The binder covers a patch of the UPF0235 protein D6824_04595, from the PVC group, where strands, neighboring loops and a short piece of helix come together. It is a helical minibinder of 93 residues. All structures and binding effects here are computed by a model, not measured.

Target sequence: MRVKAVPGASRNAVAGLLGDRLKVRVAAPAEGGKANEAIAALLARRLGVGRRDVQLVEGPTQPRKTFRVEGLSPAEVAARLNIAGPRAPS

Starting binder sequence: SKELKRNLKGVAGLFNWAIDGLKEEFIKAEKEKGVKFTFSQFRKAVKKTGVKNYKENAEDYPGVTLKDVEKVFKKMEKDIKKAFKKIEEARKQ

Co-folded model of the target and the binder:
């Protein structure tokens, strides 16, 4: 799962597609060390999988990130995130 | 302005990502190479990475100057120190 994370939101949320990347809004927490975890937890909740099933594999220090999602096909991931092509999910 | 405040909060988010990711990279590197990095080395890496992320994504932060970015970095000293303590704690495990 390729992601573009956008900081400065009031809370974490999936915001639709940006090209081949899922756009994710991220709150900027006061404590360091929680930003990547917050994204992984959001994805796990939205996909209905365990936190251990979502692992950051690329981009720990940059807005463009890649997460591995275990136990779901790409089609299942898209359906659960309500992604229908280049439009934002409803 | 309200929009500027939002964009400065976004820049703080870029530094949070740098802090979070570099903490994990430094822990891994210390274990793999048998070295101990200093706080100064970690702090410099956070600044460099966060500034680079801002420059590469400046269109997301209208009205923010590089001077503003440096002020945000300086305000995050406690967060940087907290992350470095986690690196030091990982040495004992």

Each design makes one or more swaps in the template, which is the best binder so far and initially the starting sequence.

True or false: relative to the template, Lys9Met, Gly10Ala and Leu14Lys together are predicted to favor binding. False; they are predicted to disfavor it. The swaps move a positive charge along the binder's first helix and add a methyl group at a glycine. Neither the template nor this design can be placed reliably on the target, so contacts cannot explain the decline. The template stays.

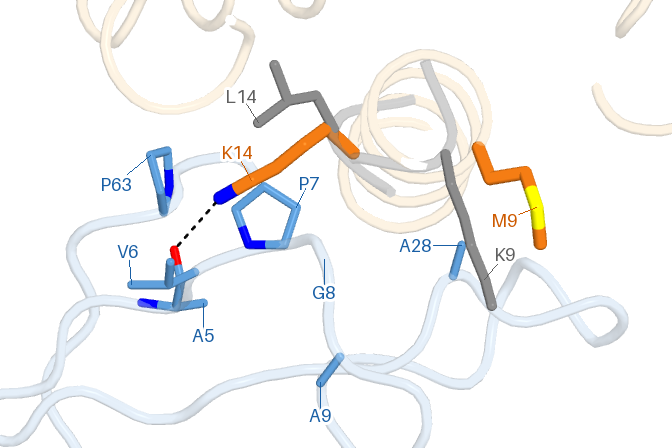
Leu14Lys and Lys9Met near target Val6, Pro7 and Pro63, with old side chains in gray, new ones in orange and target residues in blue. In every panel, a dashed line is a polar contact in that particular model; the text counts only contacts that most of the models share.

In which direction do Arg6Phe, Gly10Ala and Ala18Leu push predicted binding? Downward. All three make the binder's first helix more hydrophobic, but no dependable binding position emerges. The loss cannot be assigned to any one swap, and none is kept.

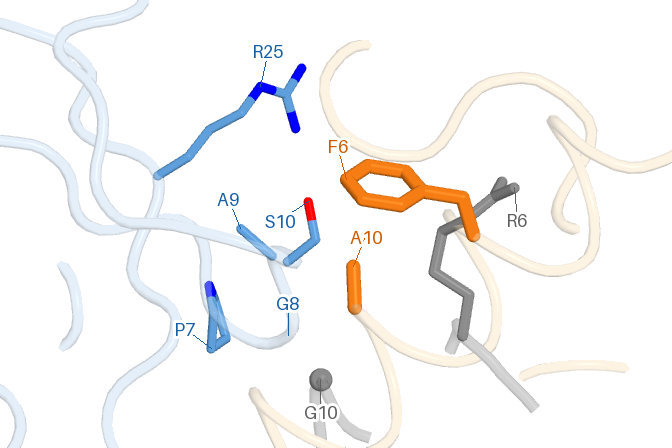
Arg6Phe and Gly10Ala near target Pro7, Gly8, Ala9, Ser10 and Arg25.

Would dropping the design with only Asn57Asp mean missing a better predicted binder? No, it is expected to bind about the same. The swap puts a negative charge on the binder's second helix with little change in shape. The binder's placement remains uncertain, and the template is unchanged.

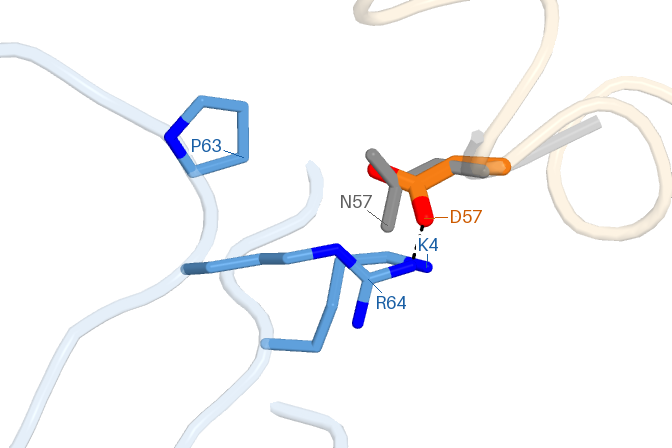
Asn57Asp near target Lys4, Pro63 and Arg64, with the old binder overlaid on the new pose.

How is modelled binding affected by Leu14Phe, Ala18Met and Asp60Glu? Negatively. Two hydrophobic side chains on the binder's first helix grow, and an acid on the second lengthens by one carbon. With no trustworthy pose before or after, the cause is unknown. All three are discarded.

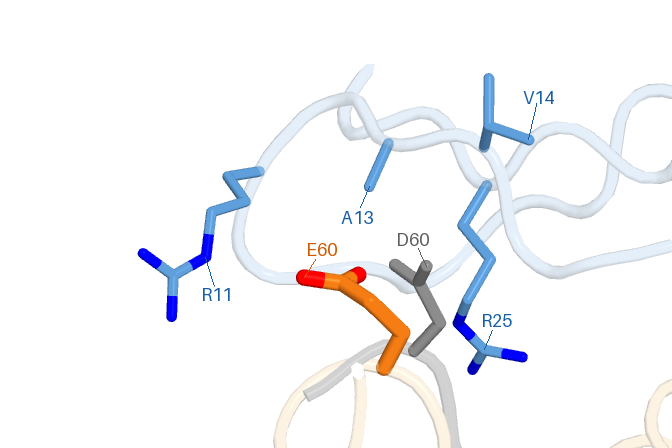
Asp60Glu near target Arg11, Ala13, Val14 and Arg25, with the old binder overlaid on the new pose.

True or false: Ala18Leu with Asp20Val is expected to favor binding. False; the pair is expected to weaken it and is left behind. The binder's first helix gains bulk and trades an acid for valine, whose branched side chain generally suits helices poorly. That could contribute, but there is no settled interface to check it against.

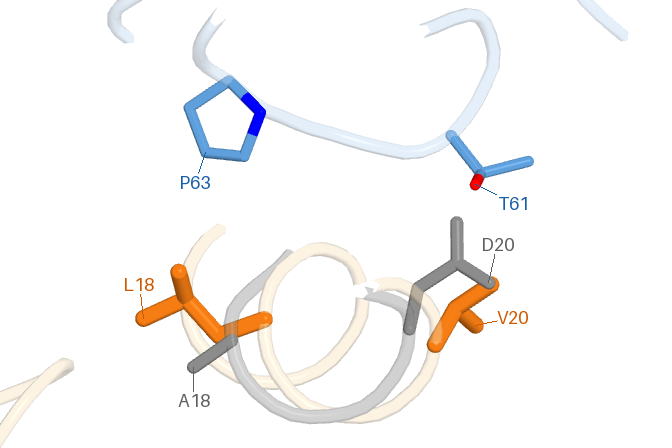
Asp20Val and Ala18Leu near target Thr61 and Pro63, with the old binder overlaid on the new pose.

Which way does Leu22Phe move predicted binding? Nowhere much; it stays about level. An aromatic ring replaces a smaller hydrophobic side chain on the binder's first helix, and the binder still finds no definite seat on the target. The starting sequence remains the template.

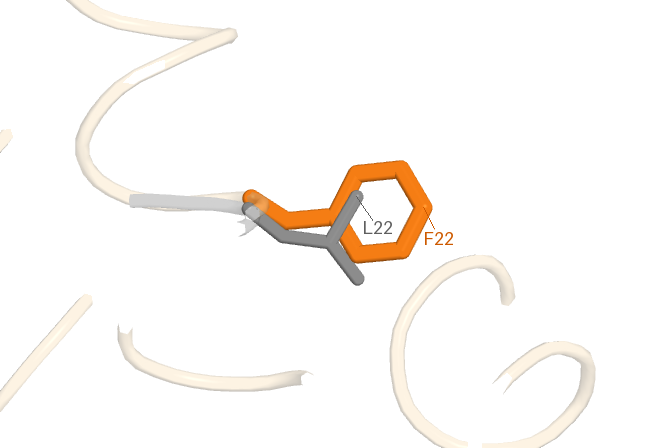
Leu22Phe, with the old binder overlaid on the new pose and no target residue close enough to draw.

Would passing over Asn57Asp with Leu66Glu mean missing a better predicted binder? Yes; computed binding improves, and this design becomes the template. A defined pose appears, in which binder Asp57 rests against target Lys4 and forms salt bridges with both it and target Arg64. A carboxylate suits this pair of positive charges. Yet Asn57Asp alone makes little difference to the starting sequence, so Leu66Glu, on the third helix, evidently matters too. Binder Glu66 has no lasting contact with the target, which suggests an indirect effect, perhaps on how the helices sit together.

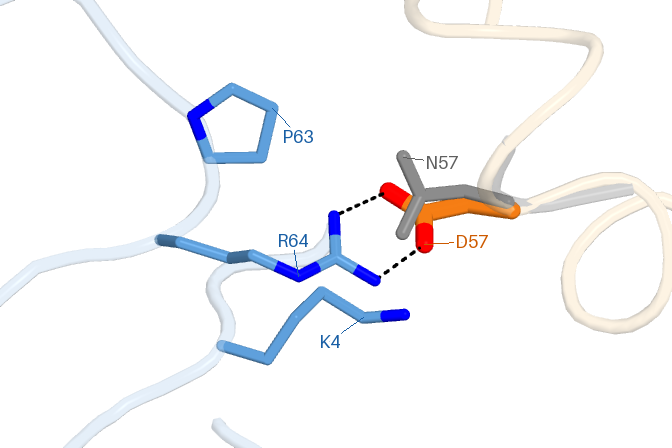
Asn57Asp beside target Lys4, Pro63 and Arg64, with the old binder overlaid on the new pose.

How does Asn53Gly affect modelled binding? Negatively. In the template, binder Asn53 on the second helix lies against target Pro63. Glycine has no side chain to offer and tends to loosen helices, and either effect could explain why the pose becomes uncertain again. The binder keeps Asn53.

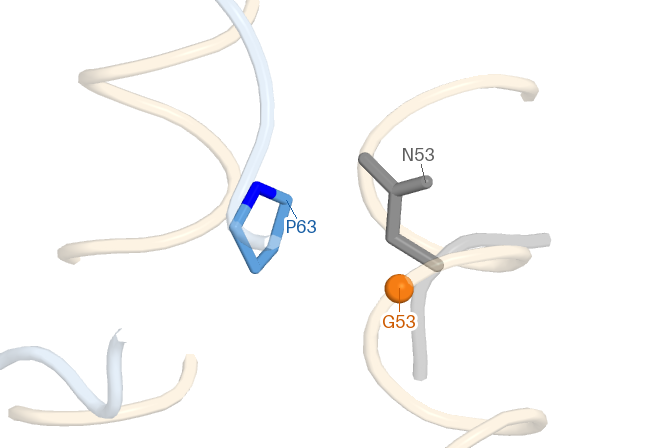
Asn53Gly beside target Pro63.

True or false: relative to the template, Trp17Val with Asp60Tyr is predicted to favor binding. False; the pair is predicted to disfavor it. Binder Trp17, on the first helix, covers a nonpolar patch formed by target Ala5, Pro7, Ala30, Ala35 and Pro63. Binder Asp60 makes salt bridges with target Lys4 and Lys23 and touches target Val6. After the swaps, no reliable pose remains. Valine may be too short for the patch, and tyrosine cannot supply the charge, but their shares cannot be separated. Neither is kept.

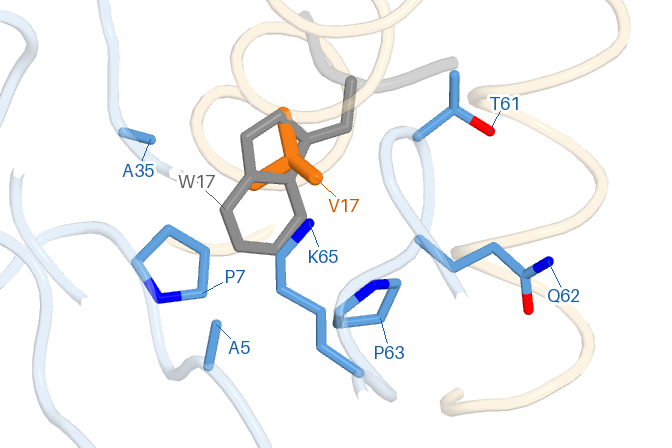
Trp17Val among target Ala5, Pro7, Ala35 and Pro63.

In which direction do Trp17Met, Asp57Asn and Glu70Lys push predicted binding? Upward, and all three enter the template. Binder Met17 still meets target Ala5, Pro7 and Pro63, though not Ala30 or Ala35. Binder Asn57 has a hydrogen bond to target Lys4 in place of the salt bridges, and position 70, on the third helix, makes no persistent contact in either form.

The pose also shifts. Binder Asp20 now lies against target Lys34 and hydrogen bonds to the backbone of target Asn36, binder Leu14 reaches target Pro63, and binder Asp60 leaves target Val6 and Lys23. The slimmer methionine may let the first helix settle differently, but no single swap can be given the credit.

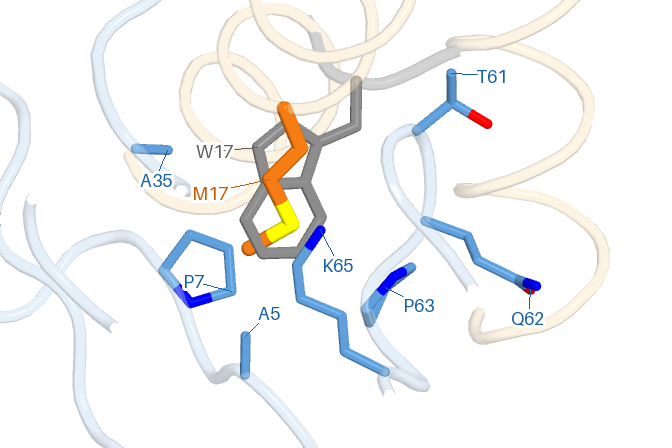
Trp17Met among target Ala5, Pro7, Ala35 and Pro63.

Would leaving out Asn16Lys mean missing a better predicted binder? No, it can go; modelled binding declines. Binder Asn16, on the first helix, grazes target Pro29, Gly32 and Gly33, whereas lysine only brushes Pro29. Binder Met17 trades target Ala5 for Thr61 and Gln62, and binder Asn57 comes to rest on target Lys4. Meanwhile binder Asp20 loses its contact with target Lys34 and its bond to the backbone of target Asn36. A long, positive side chain seems to fit poorly beside this loop and to disturb its neighbors.

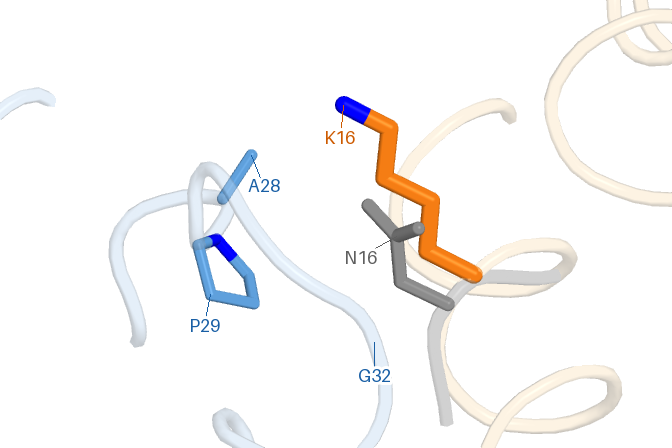
Asn16Lys beside target Ala28, Pro29 and Gly32.

How is computed binding affected by Met17Lys? Very negatively. Binder Met17 sits against target Ala5, Pro7 and Pro63, and with lysine the binder no longer has a dependable pose. The two side chains are similar in length and flexibility, so the likely problem is burying a charge against nonpolar residues that cannot compensate for it. The template is unchanged.

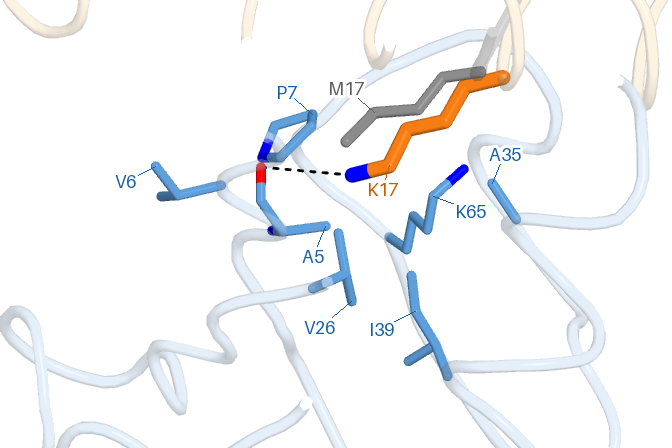
Met17Lys near target Ala5, Pro7, Val26 and Ala35.

True or false: Asp60Leu is expected to favor binding to the target. False; predicted binding is essentially unaffected. Binder Asp60, on the second helix, forms a salt bridge with target Lys4, while leucine only skims that residue. The bridge apparently contributes little here, as is common for ion pairs exposed to water. The template keeps Asp60.

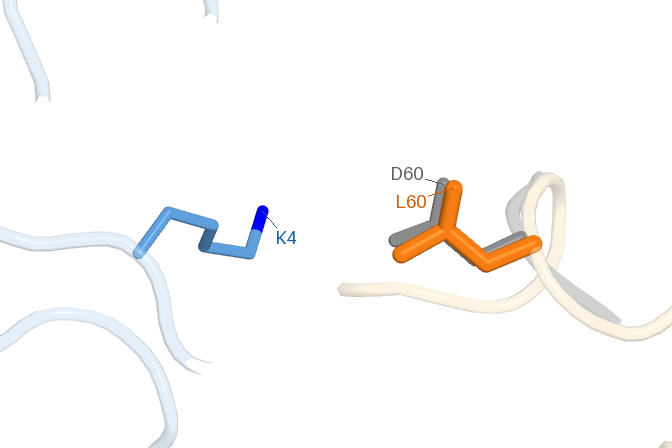
Asp60Leu beside target Lys4.

Which way does Asp60Trp push modelled binding? Neither way; it stays about where it is. The binder again gives up the salt bridge to target Lys4, this time laying a large ring against target Val6 and Leu18. Since aspartate, leucine and tryptophan fare alike, the position seems tolerant, and extra hydrophobic contact there brings no clear reward. The swap is not carried forward.

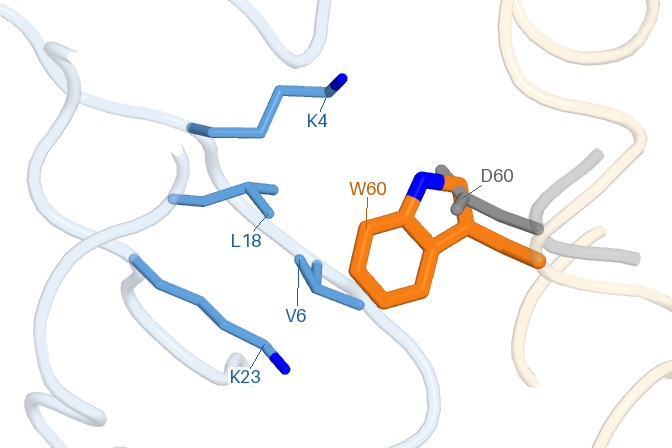
Asp60Trp near target Lys4, Val6, Leu18 and Lys23.

Would dropping Met17Phe mean missing a better predicted binder? Yes; it is expected to bind better and becomes the template. Binder Phe17 keeps methionine's contacts with target Ala5, Pro7 and Pro63 and adds target Val26 and Ala35. This swap stands alone, so the gain belongs to it. The rigid, uncharged ring probably fills the nonpolar patch more completely than a thin, flexible chain.

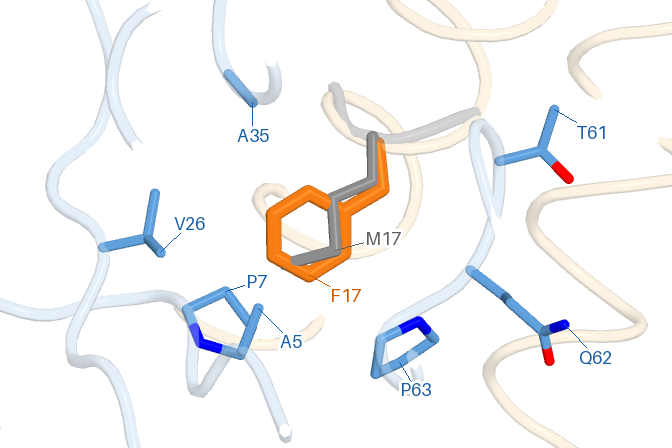
Met17Phe among target Ala5, Pro7, Val26, Ala35 and Pro63.

How does Asn57Asp affect predicted binding in this template? Positively, and it is kept. Binder Asn57, which at this stage hydrogen bonds to target Arg64, gives way to an aspartate that forms salt bridges with target Lys4 and Arg64. The charge pairing appears to outweigh a lost contact between binder Leu14 and target Pro63. The same swap does little in the starting sequence, which suggests that the charge helps only when the rest of the binder holds it in place.

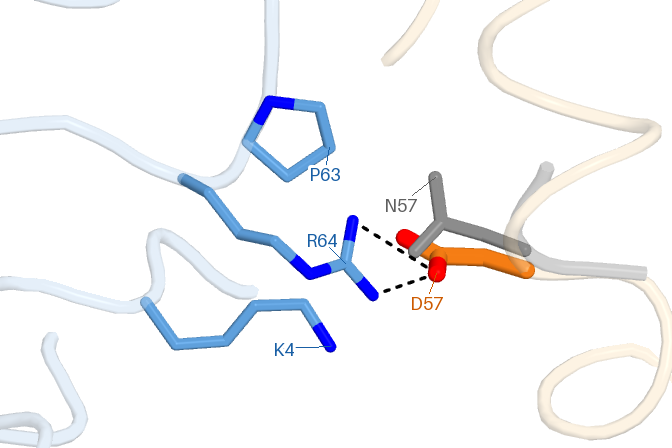
Asn57Asp beside target Lys4, Pro63 and Arg64.

True or false: relative to the template, Leu14Tyr with Asp20Glu is predicted to favor binding. False; the pair is predicted to disfavor it strongly. Binder Leu14 touches target Pro7, and tyrosine adds target Pro63. Binder Asp20 nestles against target Gly33 through Asn36, hydrogen bonding to the backbone of Lys34, Ala35 and Asn36 and to the Asn36 side chain. An acid suits this spot, since the start of a helix exposes backbone NH groups.

Glutamate keeps the backbone bonds to target Ala35 and Asn36 but loses the other bonds and the Gly33 contact. Binder Phe17 also loses target Val26, and binder Asp60 its bridge to target Lys4. The longer acid may spoil a close fit, though the bulkier tyrosine could share the blame. Neither swap is kept.

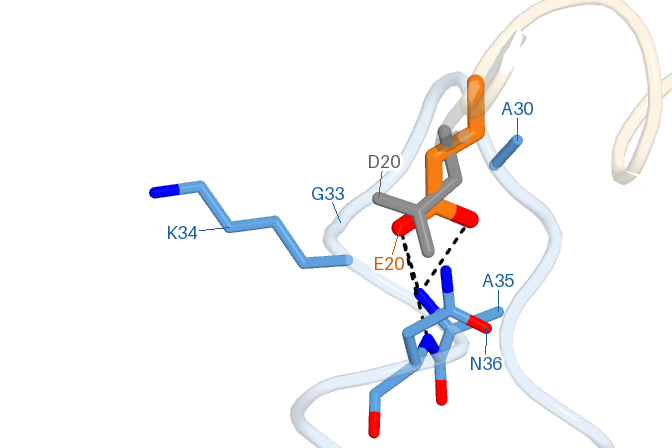
Asp20Glu beside target Gly33, Lys34, Ala35 and Asn36.

In which direction does Asn53Phe push computed binding? Steeply downward, so the template stays. Binder Asn53 hydrogen bonds to the backbone of target Thr61 and lies against target Gln62 and Pro63. Phenylalanine cannot make that bond and retains only the Pro63 contact. The binder moves, so that its Phe17 exchanges target Val26 for Ala30, its Asp20 stops resting on target Gly33 and Lys34, and its Asp60 picks up target Val6 and Lys23. Since glycine also fares worse, the position seems to need a small polar side chain.

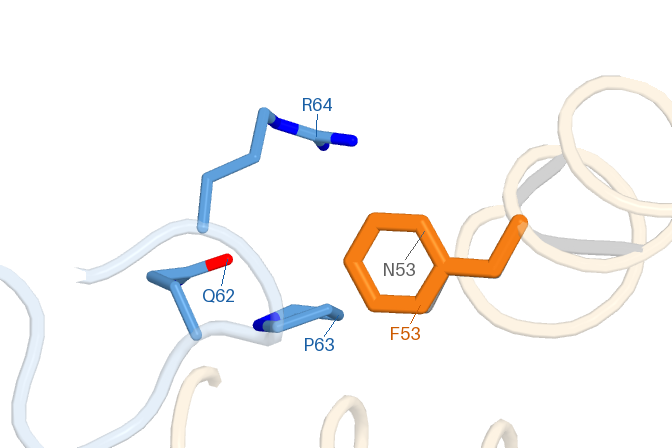
Asn53Phe near target Gln62, Pro63 and Arg64, with the old binder overlaid on the new pose.

Would passing over Phe17Met with Gln41Asp mean missing a better predicted binder? No; modelled binding falls sharply, and both are dropped. Binder Met17 holds on to target Ala5, Pro7 and Pro63 but loses Val26 and Ala35, while binder Leu14 regains target Pro63. This agrees with the earlier advantage of phenylalanine over methionine. Binder position 41, on the second helix, has no sustained target contact before or after, but an indirect cost from its new charge cannot be excluded.

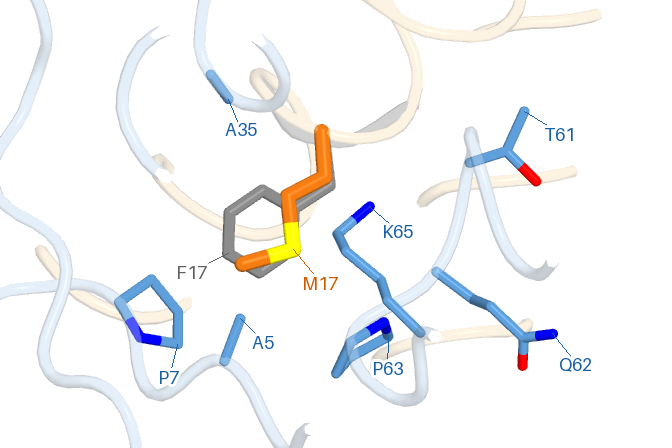
Phe17Met among target Ala5, Pro7, Ala35 and Pro63.

The best design overall is the template formed by adding Asn57Asp after Met17Phe. It differs from the start by Trp17Phe, Asn57Asp, Leu66Glu and Glu70Lys, and it is predicted to bind far better, with a confidently modelled interface.

Final binder sequence: SKELKRNLKGVAGLFNFAIDGLKEEFIKAEKEKGVKFTFSQFRKAVKKTGVKNYKEDAEDYPGVTEKDVKKVFKKMEKDIKKAFKKIEEARKQ

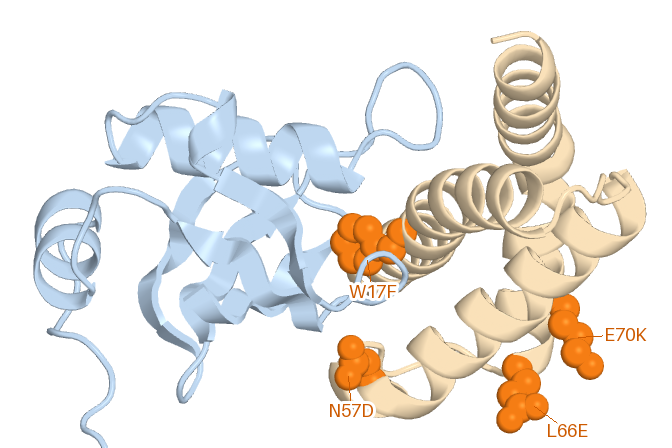
The whole final complex, with the target in pale blue, the binder in pale orange and the side chains that differ from the start as orange spheres.

The predictions favor a binder with a hydrophobic center and closely fitted polar contacts around it. At binder position 17 they favor a sizable nonpolar side chain, with phenylalanine ahead of methionine, against target Ala5, Pro7, Val26, Ala35 and Pro63. They favor aspartate at binder position 57, paired with target Lys4 and Arg64, and asparagine at position 53, bonded to the backbone of target Thr61. Binder Asp20 appears well matched to the backbone of target Lys34 through Asn36, although it is only ever replaced alongside another swap.

Around these, binder Asn16 meets target Gly32 and Gly33, binder Leu14 touches target Pro7, binder Leu22 touches target Thr61, and binder Lys82 pairs with target Glu31. Binder position 60 tolerates quite different side chains, Glu66 seems to help indirectly, and Lys70 has no separately demonstrated role. The predictions argue against lysine at binder position 16 or 17 and against glycine or phenylalanine at 53, and, less certainly, against shrinking position 17 to valine or lengthening the acid at 20.